# Nanobody substitutions against the GreA/GreB C-terminal domain

The target is the transcription elongation factor GreA/GreB C-terminal domain-containing protein from Spirochaetales. Everything said here about structure or binding was computed, and none of it has been measured.

Target, numbered along the chain shown: MVANLHLRDYVRLNMEYNIRTFNSHDIKRIRGFLDLATDSKKGERYKSLVRLKNDLAYADIVLPEEMPGNVVTMNSRIRIDNASSKGTEEITLVFPQEADYNQGKVSLLAPLGAALLGCRQGDTVTYIAPGGEVMVKIMEILYQPEANGDFTA
Starting nanobody, also numbered straight along its chain: QVQLVESGGGSVQAGGSLRLSCAASGSSISNYRVGWYRQAPGKQRELVAAIYVNGKTFYADFVKGRFTISRDNAKNTVYLQMNSLKPEDTAVYYCKAQRDVIGLLEELYNYWGQGTQVTVSS

In silico complex, binder last:
């Protein structure tokens, strides 16, 4: 008797138990992107913005000084276990203008970046890659601006 | 602005039940996302459950079906029914009202209650 769980049900269950936490400083900047990108309605960038808008609708919202230290925020450096790669990798979640693949700076508007914002250390998240859905586990928050007293990063 | 007052805390034996109330004044609670949070000594405050403006609910994984959040707009109150209580549920419980993010915002304010102690004895 194997339970026949659909991948969609598994992902939804994880998101419901892993409610996102955003701080108000990050939200103000993200809203600027939400307004601009809806004009094009195309591609991967648009899909990431739709995801972010949906996540914001149910998020726990805090002030920057209230942000728990175990949550991925803008400009956080984290270690992840990406199922599509061997071993773990370090990335920094950045706004699009600061993206740099060679330095591990992942844009908020990339599918991976949109999936990570507001998640906790230990969470498993998914995103859509050309080969299908990819699972990523957040292994460690190496640096969070808010935990280090930087509320303006 | 809204003022929140929690009540219903107390001491109970493991396996018992409590119902917490978060009574709102100054504004209609129906305009807010309301969450229950708890903080045990030496631990970070953590979200327990939330009820959204549209009535949708969220529960933390550790709840495991034991707690139920609900809203009574006529009494301007949000409840947390806690059943099958365990010693690890011992904490100060707080409610928080949060404005809808998507519909409107220049300034985000969270409105917190003062908290109510829940103690579960083995």
């Amino acid at each position: 008797m194997v339970a026949n769980l659909h991948l969609r049900d598994y992902v939804r269950l994880n998101m419901e138990y892993n409610i996102r936490t955003f701080n108000s400083h990050d939200i103000k900047r993200i809203r600027g992107f939400l307004d601009l990108a809806t004009d094009s309605k195309k591609g991967e960038r648009y899909k990431s913005l739709v995801r972010l808008k949906n996540d914001l609708a149910y998020a726990d919202i805090v002030l920057p000084e209230e942000m728990p230290g175990n949550v991925v925020t803008m400009n956080s450096r984290i270690r992840i276990d990406n199922a599509s790669s061997k071993g773990t990798e370090e990335i920094t979640l950045v706004f699009p203008q600061e993206a740099d693949y060679n330095q591990g700076k992942v844009s908020l508007l990339a599918p991976l970046g949109a999936a990570l914002l507001g998640c906790r250390q230990g969470d498993t998240v998914t995103y859509i890659a050309p080969g299908g859905e990819v699972m990523v586990k957040i292994m460690e928050i190496l640096y969070q601006p808010e935990a280090n007293g930087d509320f303006t990063a | 602005q809204v003022q929140l007052v929690e009540s219903g805390g107390g001491s109970v034996q493991a396996g018992g039940s409590l119902r917490l109330s978060c009574a709102a004044s100054g504004s209609s609670i129906s305009n807010y996302r309301v969450g229950w949070y708890r903080q045990a000594p030496g631990k970070q405050r953590e979200l327990v459950a939330a009820i959204y403006v549209n009535g949708k609910t969220f529960y933390a994984d550790f709840v495991k079906g034991r707690f139920t959040i609900s809203r009574d707009n006529a009494k301007n109150t949000v409840y947390l029914q806690m059943n099958s209580l365990k010693p690890e549920d011992t904490a100060v419980y707080y409610c928080k009202a949060q404005r809808d993010v998507i519909g409107l915002l220049e300034e985000l304010y969270n409105y917190w209650g003062q908290g109510t102690q829940v103690t579960v004895s083995s």

## p.Phe58Tyr with p.Asp100Leu

Predicted consequence of p.Phe58Tyr and p.Asp100Leu together: strengthened binding. This variant became the incumbent.

Position 58 is in CDR2, where the original Phe lay against the target's Tyr17 and Ile19. The new Tyr kept only the Ile19 contact. Position 100 is in CDR3, where Asp had no steady partner, while Leu settled against the target's Ile27 and Ile61. Nearby, the binder's Glu106 gained a hydrogen bond to the backbone of Lys28, though Val101 and Ile102 gave up some contacts. A plausible reason for the gain is that an oily side chain suits a spot beside two isoleucines better than a charged one, but the two substitutions were not separated.

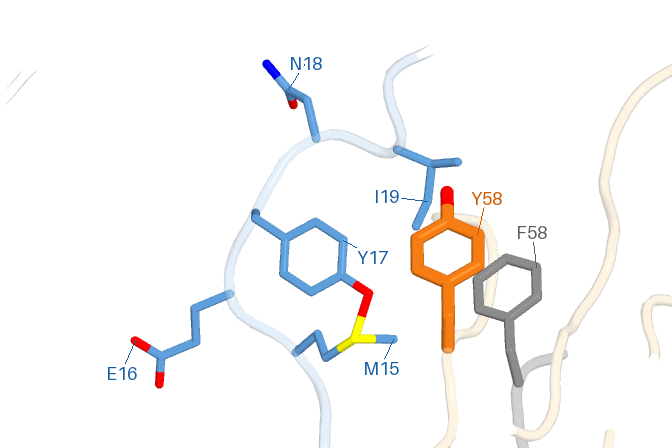
Close-up of p.Phe58Tyr, with the old side chain in gray, the new one in orange and target residues Met15 to Ile19 in blue. The close-ups each come from a single predicted structure, whose polar contacts are dashed; a bond that most other predictions lack is treated as absent in the text.

## p.Arg33Asp with p.Tyr52Leu and p.Leu100Phe

With p.Arg33Asp, p.Tyr52Leu and p.Leu100Phe, the binder was predicted to rank far below the incumbent, which stayed in place.

In the incumbent, Arg33 in CDR1 formed a salt bridge with the target's Asp60. Tyr52 in CDR2 packed against the target's Tyr58 and hydrogen-bonded to its backbone, and Leu100 sat on Ile27 and Ile61. The model could not settle on a binding pose for the variant, so there are no new contacts to describe. The likeliest problem is charge: Asp33 would have put a negative group where a positive one had been paired with Asp60. How much the other two substitutions contributed is unknown.

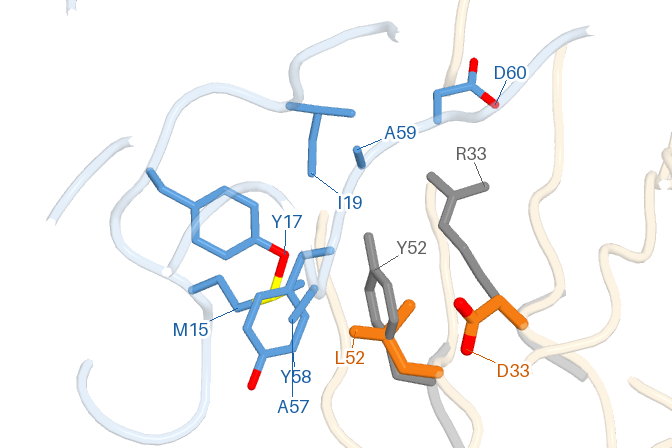
Close-up of p.Tyr52Leu and p.Arg33Asp, laid onto the earlier design's pose, near target residues Tyr58 and Asp60.

## p.Arg33Val with p.Tyr52Val and p.Gln98Arg

The combination of p.Arg33Val, p.Tyr52Val and p.Gln98Arg was likely a severe setback, and the incumbent was kept.

Again no reliable pose emerged. The incumbent's Arg33 and Tyr52 had the roles just described, while Gln98 in CDR3 packed on the target's Ile61 and hydrogen-bonded to the backbone of Ala59 and Ile61. Val can neither pair with Asp60 through charge nor make a side-chain hydrogen bond, so losing polar partners at positions 33 and 52 probably hurt. The effect of Arg98 cannot be isolated.

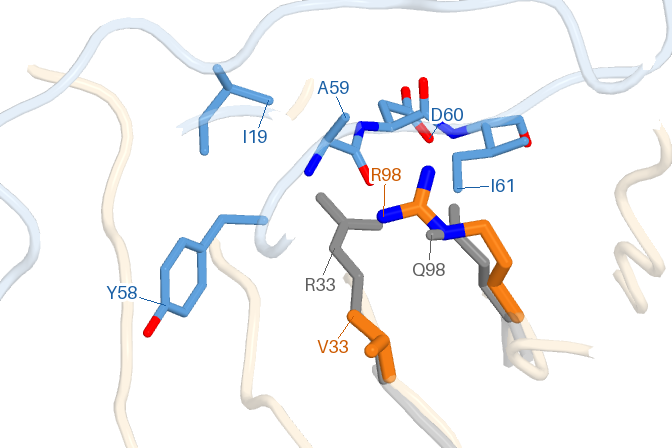
Close-up of p.Gln98Arg and p.Arg33Val, laid onto the earlier design's pose, near target residues Ala59, Asp60 and Ile61.

## p.Tyr52Phe with p.Tyr59Asn and p.Glu106Val

Predicted binding strength for the p.Tyr52Phe, p.Tyr59Asn and p.Glu106Val variant seemed higher than for the incumbent, so it took over that position.

Phe52 lost the hydrogen bond Tyr52 had made to the backbone of the target's Tyr58, but still packed on that residue and added Met15. At position 59, also in CDR2, Tyr had no steady contact and Asn only brushed the target's Asn14. In CDR3, Glu106 gave up its hydrogen bond to the backbone of Lys28, and Val106 packed on Ile27 and Lys28 instead. Arg33 exchanged its Asp60 salt bridge for hydrogen bonds to the backbone of Tyr58 and Ala59. The gain may reflect better nonpolar packing at 52 and 106, although three substitutions share it.

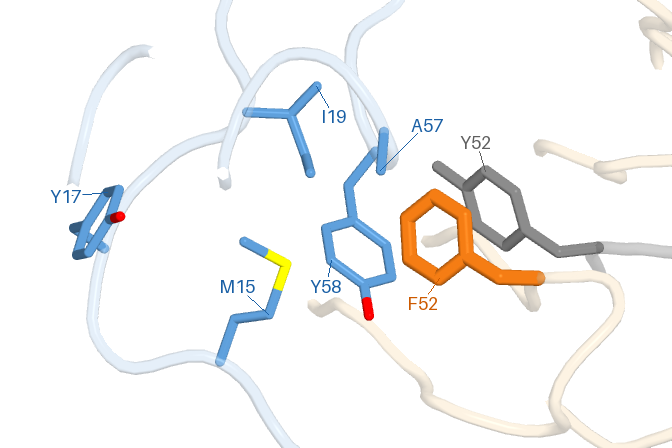
Close-up of p.Tyr52Phe near target residues Met15 and Tyr58.

## p.Ile51Asp with p.Tyr58Ser

Predicted consequence of p.Ile51Asp and p.Tyr58Ser: weakened binding. The incumbent stayed.

Position 51 in CDR2 had no steady target contact before or after. At 58, the binder's Tyr had packed on the target's Met15 and Ile19. Ser kept Ile19, lost Met15 and gained a hydrogen bond to the backbone of Tyr17. Lys96 also picked up a hydrogen bond to the backbone of Ile61, while Leu108 lost Leu63. Ser offers much less surface for packing than Tyr, which may have outweighed the new hydrogen bond. The contacts say nothing about what Asp51 did.

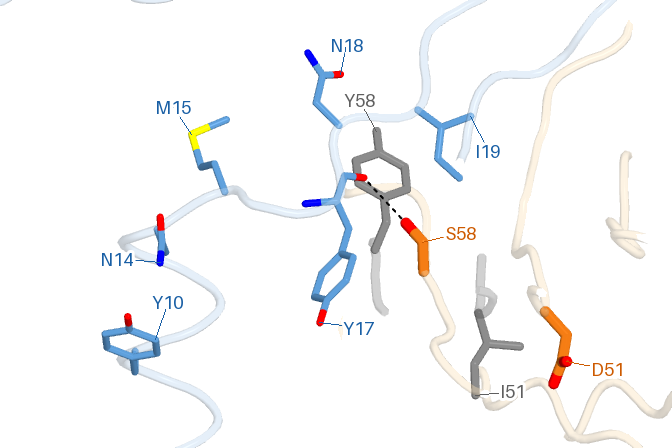
Close-up of p.Tyr58Ser and p.Ile51Asp near target residues Met15, Tyr17 and Ile19.

## p.Ile102Ala with p.Gly103Tyr

With p.Ile102Ala and p.Gly103Tyr, the binder was predicted to rank below the incumbent, which was retained.

Both positions are in CDR3. Ile102 had packed on the target's Ile27, Lys28 and Arg31, and Gly103 had made a hydrogen bond to Lys28 through its own backbone. Ala102 and Tyr103 had no steady contact at all. Ala is probably too short to replace the packing of Ile, while the larger Tyr brought no compensating contact.

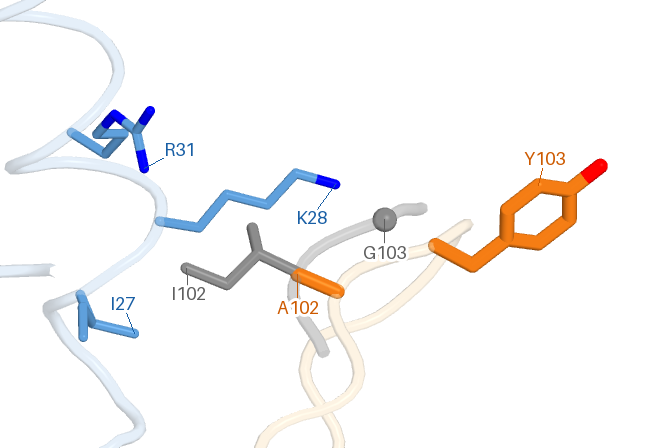
Close-up of p.Ile102Ala and p.Gly103Tyr near target residues Ile27, Lys28 and Arg31.

## p.Phe52Ser with p.Asn110Val

Together, p.Phe52Ser and p.Asn110Val were likely a setback, and the incumbent was kept.

Ser52 still touched the target's Tyr58 but lost Met15. In CDR3, Asn110 had hydrogen-bonded to the backbone of Ile61, and Val110 had no steady contact. The modelled pose shifted, with Ile102 and Leu108 losing some nonpolar contacts even as Arg33 and Lys96 gained others. A small polar Ser in place of an aromatic ring, and a Val that cannot make a side-chain hydrogen bond, are both reasonable suspects.

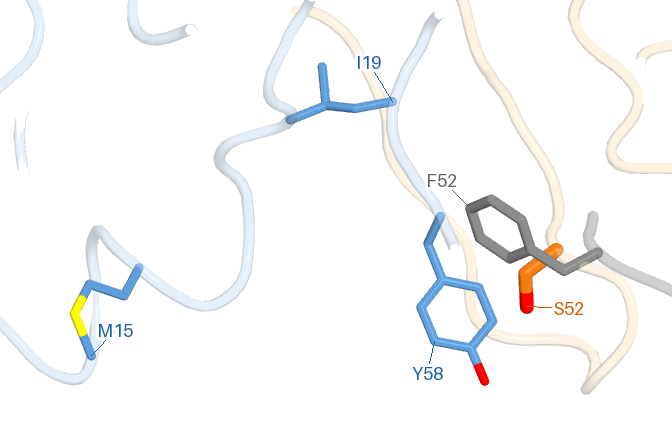
Close-up of p.Phe52Ser near target residues Met15 and Tyr58.

## p.Thr57Asn with p.Gln98Val

Predicted binding strength for the p.Thr57Asn and p.Gln98Val variant seemed far lower than for the incumbent, which remained.

Thr57 in CDR2 had only grazed the target's Tyr10, Leu13 and Met15. Gln98 had been much more engaged, packing on Ile61 and hydrogen-bonding to the backbone of Ala59 and Ile61. No dependable pose was found for the variant. Val cannot replace those side-chain hydrogen bonds, which makes position 98 the more likely source of trouble, though Asn57 was not tested alone.

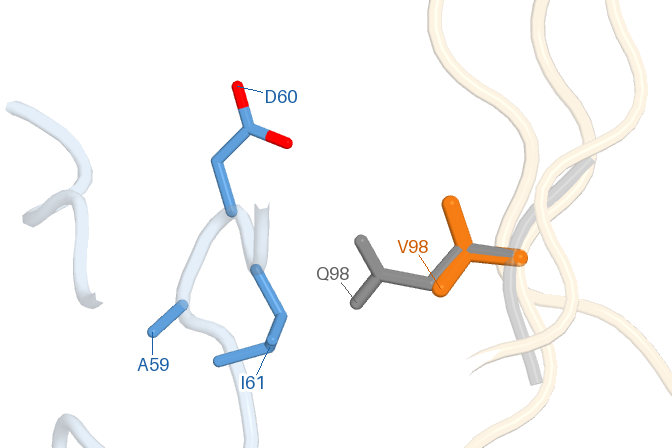
Close-up of p.Gln98Val, laid onto the earlier design's pose, near target residues Ala59, Asp60 and Ile61.

## p.Leu108Val with p.Asn110Gly

Predicted consequence of p.Leu108Val and p.Asn110Gly: weakened binding. The incumbent was unchanged.

Leu108 in CDR3 had packed on the target's Ser24, Ile61, Val62 and Leu63, and the shorter Val108 kept only Ile61. Gly110, having no side chain to offer, lost Asn110's hydrogen bond to the backbone of Ile61. The pose shifted, and contacts from Ile102 and Gly103 to the target's helix also fell away. Lost bulk and a lost hydrogen bond both fit the result, but cannot be weighed separately.

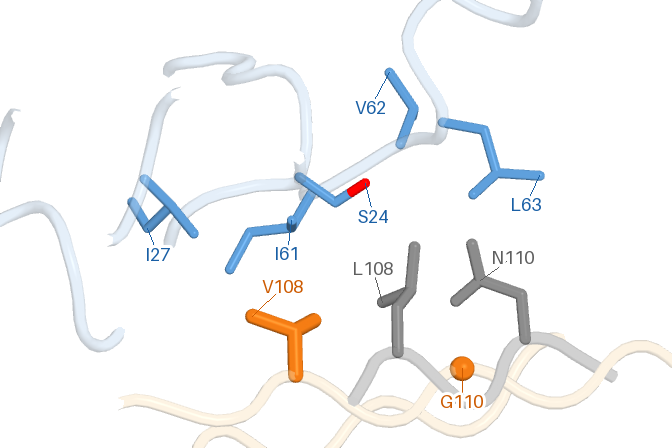
Close-up of p.Leu108Val and p.Asn110Gly near target residues Ser24, Ile61, Val62 and Leu63.

## p.Phe52Ser with p.Gly55Arg and p.Val106Pro

With p.Phe52Ser, p.Gly55Arg and p.Val106Pro, the binder was predicted to rank far below the incumbent, which stayed.

Ser52 made only glancing contact with the target's Ala57 and Tyr58. Arg55 in CDR2 found no steady partner, just as Gly55 had none. Pro106 merely skimmed Ser24, Ile27 and Lys28, where Val106 had packed firmly on the last two. The pose moved, and Ile102 lost Ile27 and Arg31. The weaker nonpolar packing at 52 and 106 probably mattered, in unknown proportions.

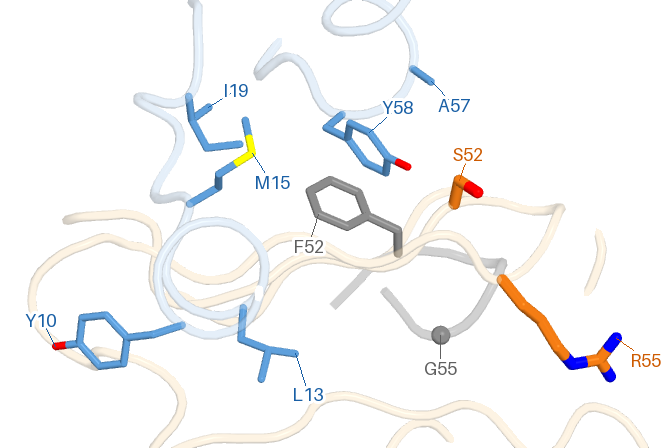
Close-up of p.Phe52Ser and p.Gly55Arg near target residues Met15, Ala57 and Tyr58.

## p.Asn54Asp with p.Leu108Ile

The p.Asn54Asp and p.Leu108Ile pair was likely an improvement by the model's reckoning, and this variant became the incumbent.

Asn54 in CDR2 had hardly met the target's Tyr58, whereas Asp54 packed on it and hydrogen-bonded to it. Ile108 kept Ser24 and Ile61 but gave up Val62 and Leu63. Lys96 gained a hydrogen bond to the backbone of Ile61 and Val106 gained Arg31, while Ile102 and Gly103 lost contacts with the helix. The new polar contact with Tyr58 is a reasonable explanation, but the contributions of the two substitutions remain tangled.

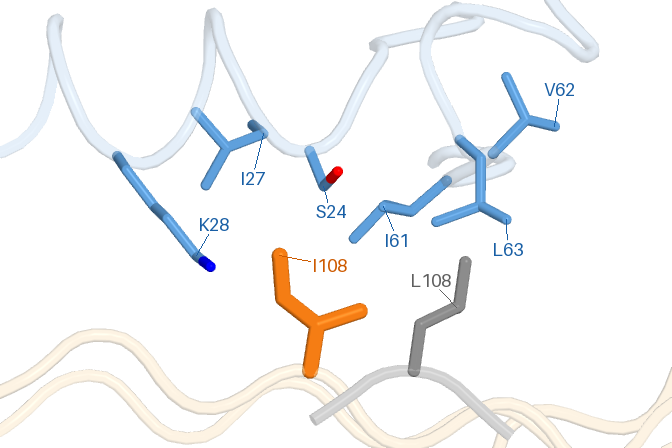
Close-up of p.Leu108Ile near target residues Ser24, Ile61, Val62 and Leu63.

## p.Phe52Ile with p.Ile108Ala

Predicted binding strength for the p.Phe52Ile and p.Ile108Ala variant seemed far lower than for the incumbent, which was kept.

Ile52 still packed on the target's Tyr58, but without an aromatic ring. Ala108 held on to Ile61 and lost Ser24. The pose shifted: Arg33 regained its salt bridge with Asp60, yet Asp54 lost its hydrogen bond to Tyr58 and Lys56 lost its packing there. The smaller Ala probably left the CDR3 contact underfilled, and the recovered salt bridge did not make up the difference.

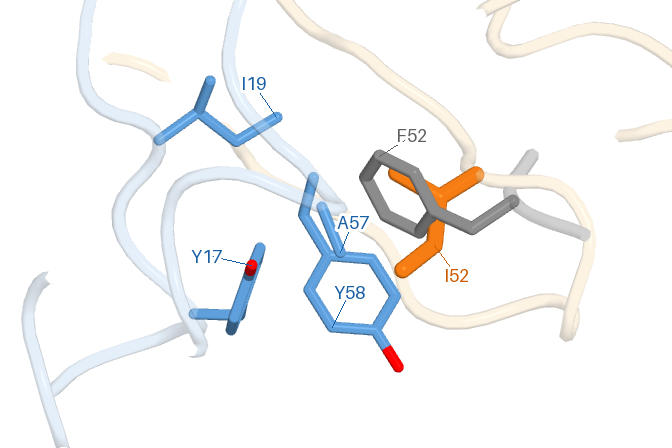
Close-up of p.Phe52Ile near target residues Ile19, Ala57 and Tyr58.

## p.Ile102Leu with p.Leu105Val

Taken together, p.Ile102Leu and p.Leu105Val were likely a setback, and the incumbent remained.

Here the contacts do not account for the prediction. Ile102 had only brushed the target's Arg31 and Leu56, while Leu102 packed on Arg31 and made a backbone hydrogen bond to it. Position 105, also in CDR3, had no steady contact with either residue. The one recorded loss was Leu100's packing on Ile61.

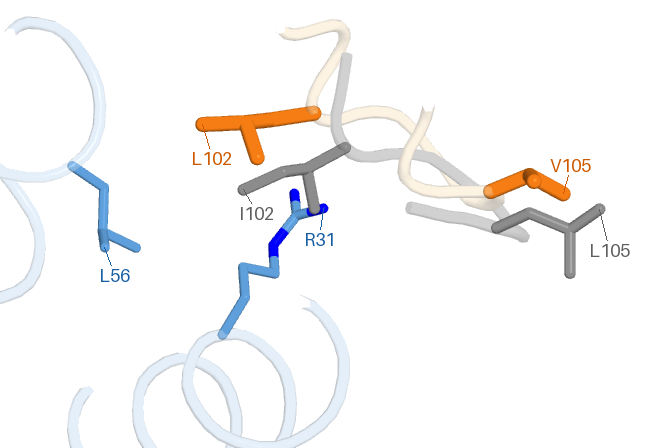
Close-up of p.Ile102Leu and p.Leu105Val near target residues Arg31 and Leu56.

## p.Lys56Val with p.Ile102Glu and p.Val106Phe

Predicted consequence of p.Lys56Val, p.Ile102Glu and p.Val106Phe: greatly weakened binding. The incumbent held.

Lys56 in CDR2 had packed on the target's Leu13 and Tyr58, whereas Val56 moved to Leu7 and Arg8. Glu102 barely met Arg31. Phe106 kept Lys28 and Arg31 and added Ile27, so its own contacts do not look like the fault. Elsewhere, Arg33 and Asp54 lost hydrogen bonds at Tyr58, and the binder's Asp61 came close to the target's Glu16. Those like charges would be expected to repel, which may be part of the penalty.

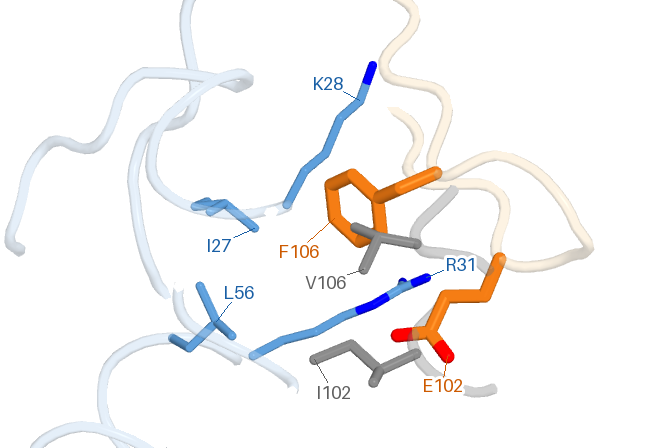
Close-up of p.Val106Phe and p.Ile102Glu near target residues Ile27, Lys28, Arg31 and Leu56.

## p.Lys56His with p.Lys96Arg and p.Val106Gly

With p.Lys56His, p.Lys96Arg and p.Val106Gly, the binder was predicted to rank far below the incumbent, which was not replaced.

Lys96 in CDR3 had formed a salt bridge with the target's Asp60 and hydrogen-bonded to the backbone of Ile61. Lys56 had packed on Leu13 and Tyr58, and Val106 on Lys28 and Arg31. The model gave no trustworthy pose. Arg96 keeps the positive charge, so charge alone cannot explain the drop. Gly106 certainly removes a packing side chain, but the blame cannot be divided.

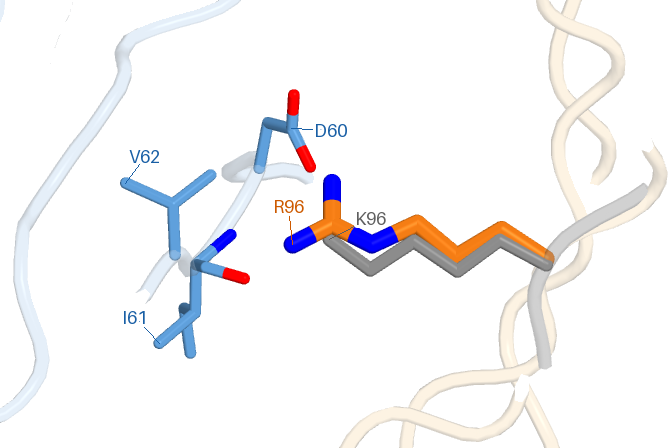
Close-up of p.Lys96Arg, laid onto the earlier design's pose, near target residues Asp60 and Ile61.

## The best design

The best design was the p.Asn54Asp and p.Leu108Ile variant, which also carried the substitutions kept earlier: p.Tyr52Phe, p.Phe58Tyr, p.Tyr59Asn, p.Asp100Leu and p.Glu106Val. It was predicted to bind far better than the starting nanobody.

Best nanobody: QVQLVESGGGSVQAGGSLRLSCAASGSSISNYRVGWYRQAPGKQRELVAAIFVDGKTYNADFVKGRFTISRDNAKNTVYLQMNSLKPEDTAVYYCKAQRLVIGLLVEIYNYWGQGTQVTVSS

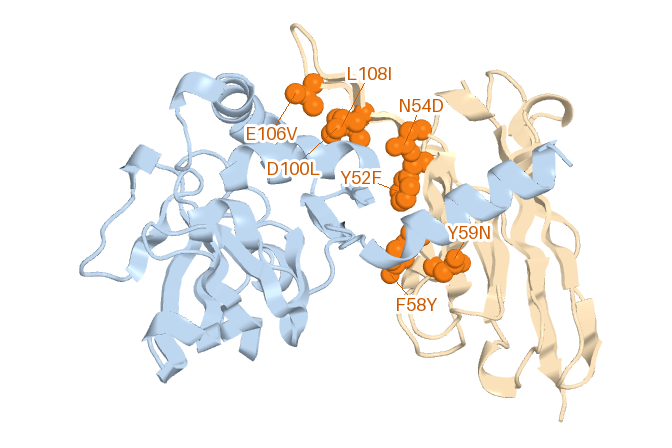
The whole complex, with the target in pale blue, the binder in pale orange and the side chains that differ from the start as orange spheres.

## What this target wants from a binder

The predictions favored a binder that reads the target's 58 to 61 stretch with polar and charged groups and covers the neighboring surface with nonpolar ones. Arg33 and Lys96 supplied positive charge near Asp60 and hydrogen bonds to nearby backbone. Replacing Arg33 with Asp or Val went with large losses, as did changing Lys96 to Arg, always alongside other substitutions. Gln98 and Asn110 called for side chains able to hydrogen-bond to the backbone around Ile61, and no replacement tried at either position did well.

Position 52 favored an aromatic residue against Tyr58. Phe was carried forward, while Leu, Val, Ser and Ile all appeared in weaker variants. Asp54 added a polar contact with the same tyrosine, and position 58 did better with Tyr than with Ser.

In CDR3, Leu100, Val106 and Ile108 suited the nonpolar surface around Ile27 and Ile61 and the side chains of Lys28 and Arg31. Size mattered in both directions: Ala or Val at 108 and Gly or Pro at 106 came with losses, but so did the larger Phe at 100 and 106. Ile102 was best left alone, since Ala, Leu and Glu all featured in weaker variants, even though Leu gained contacts.

The things to avoid, then, are negative charge facing Asp60, loss of the hydrogen bonds around Ile61, and shrinking the nonpolar side chains. Because every variant combined substitutions, these are leanings from predictions, and single substitutions would be needed to assign credit.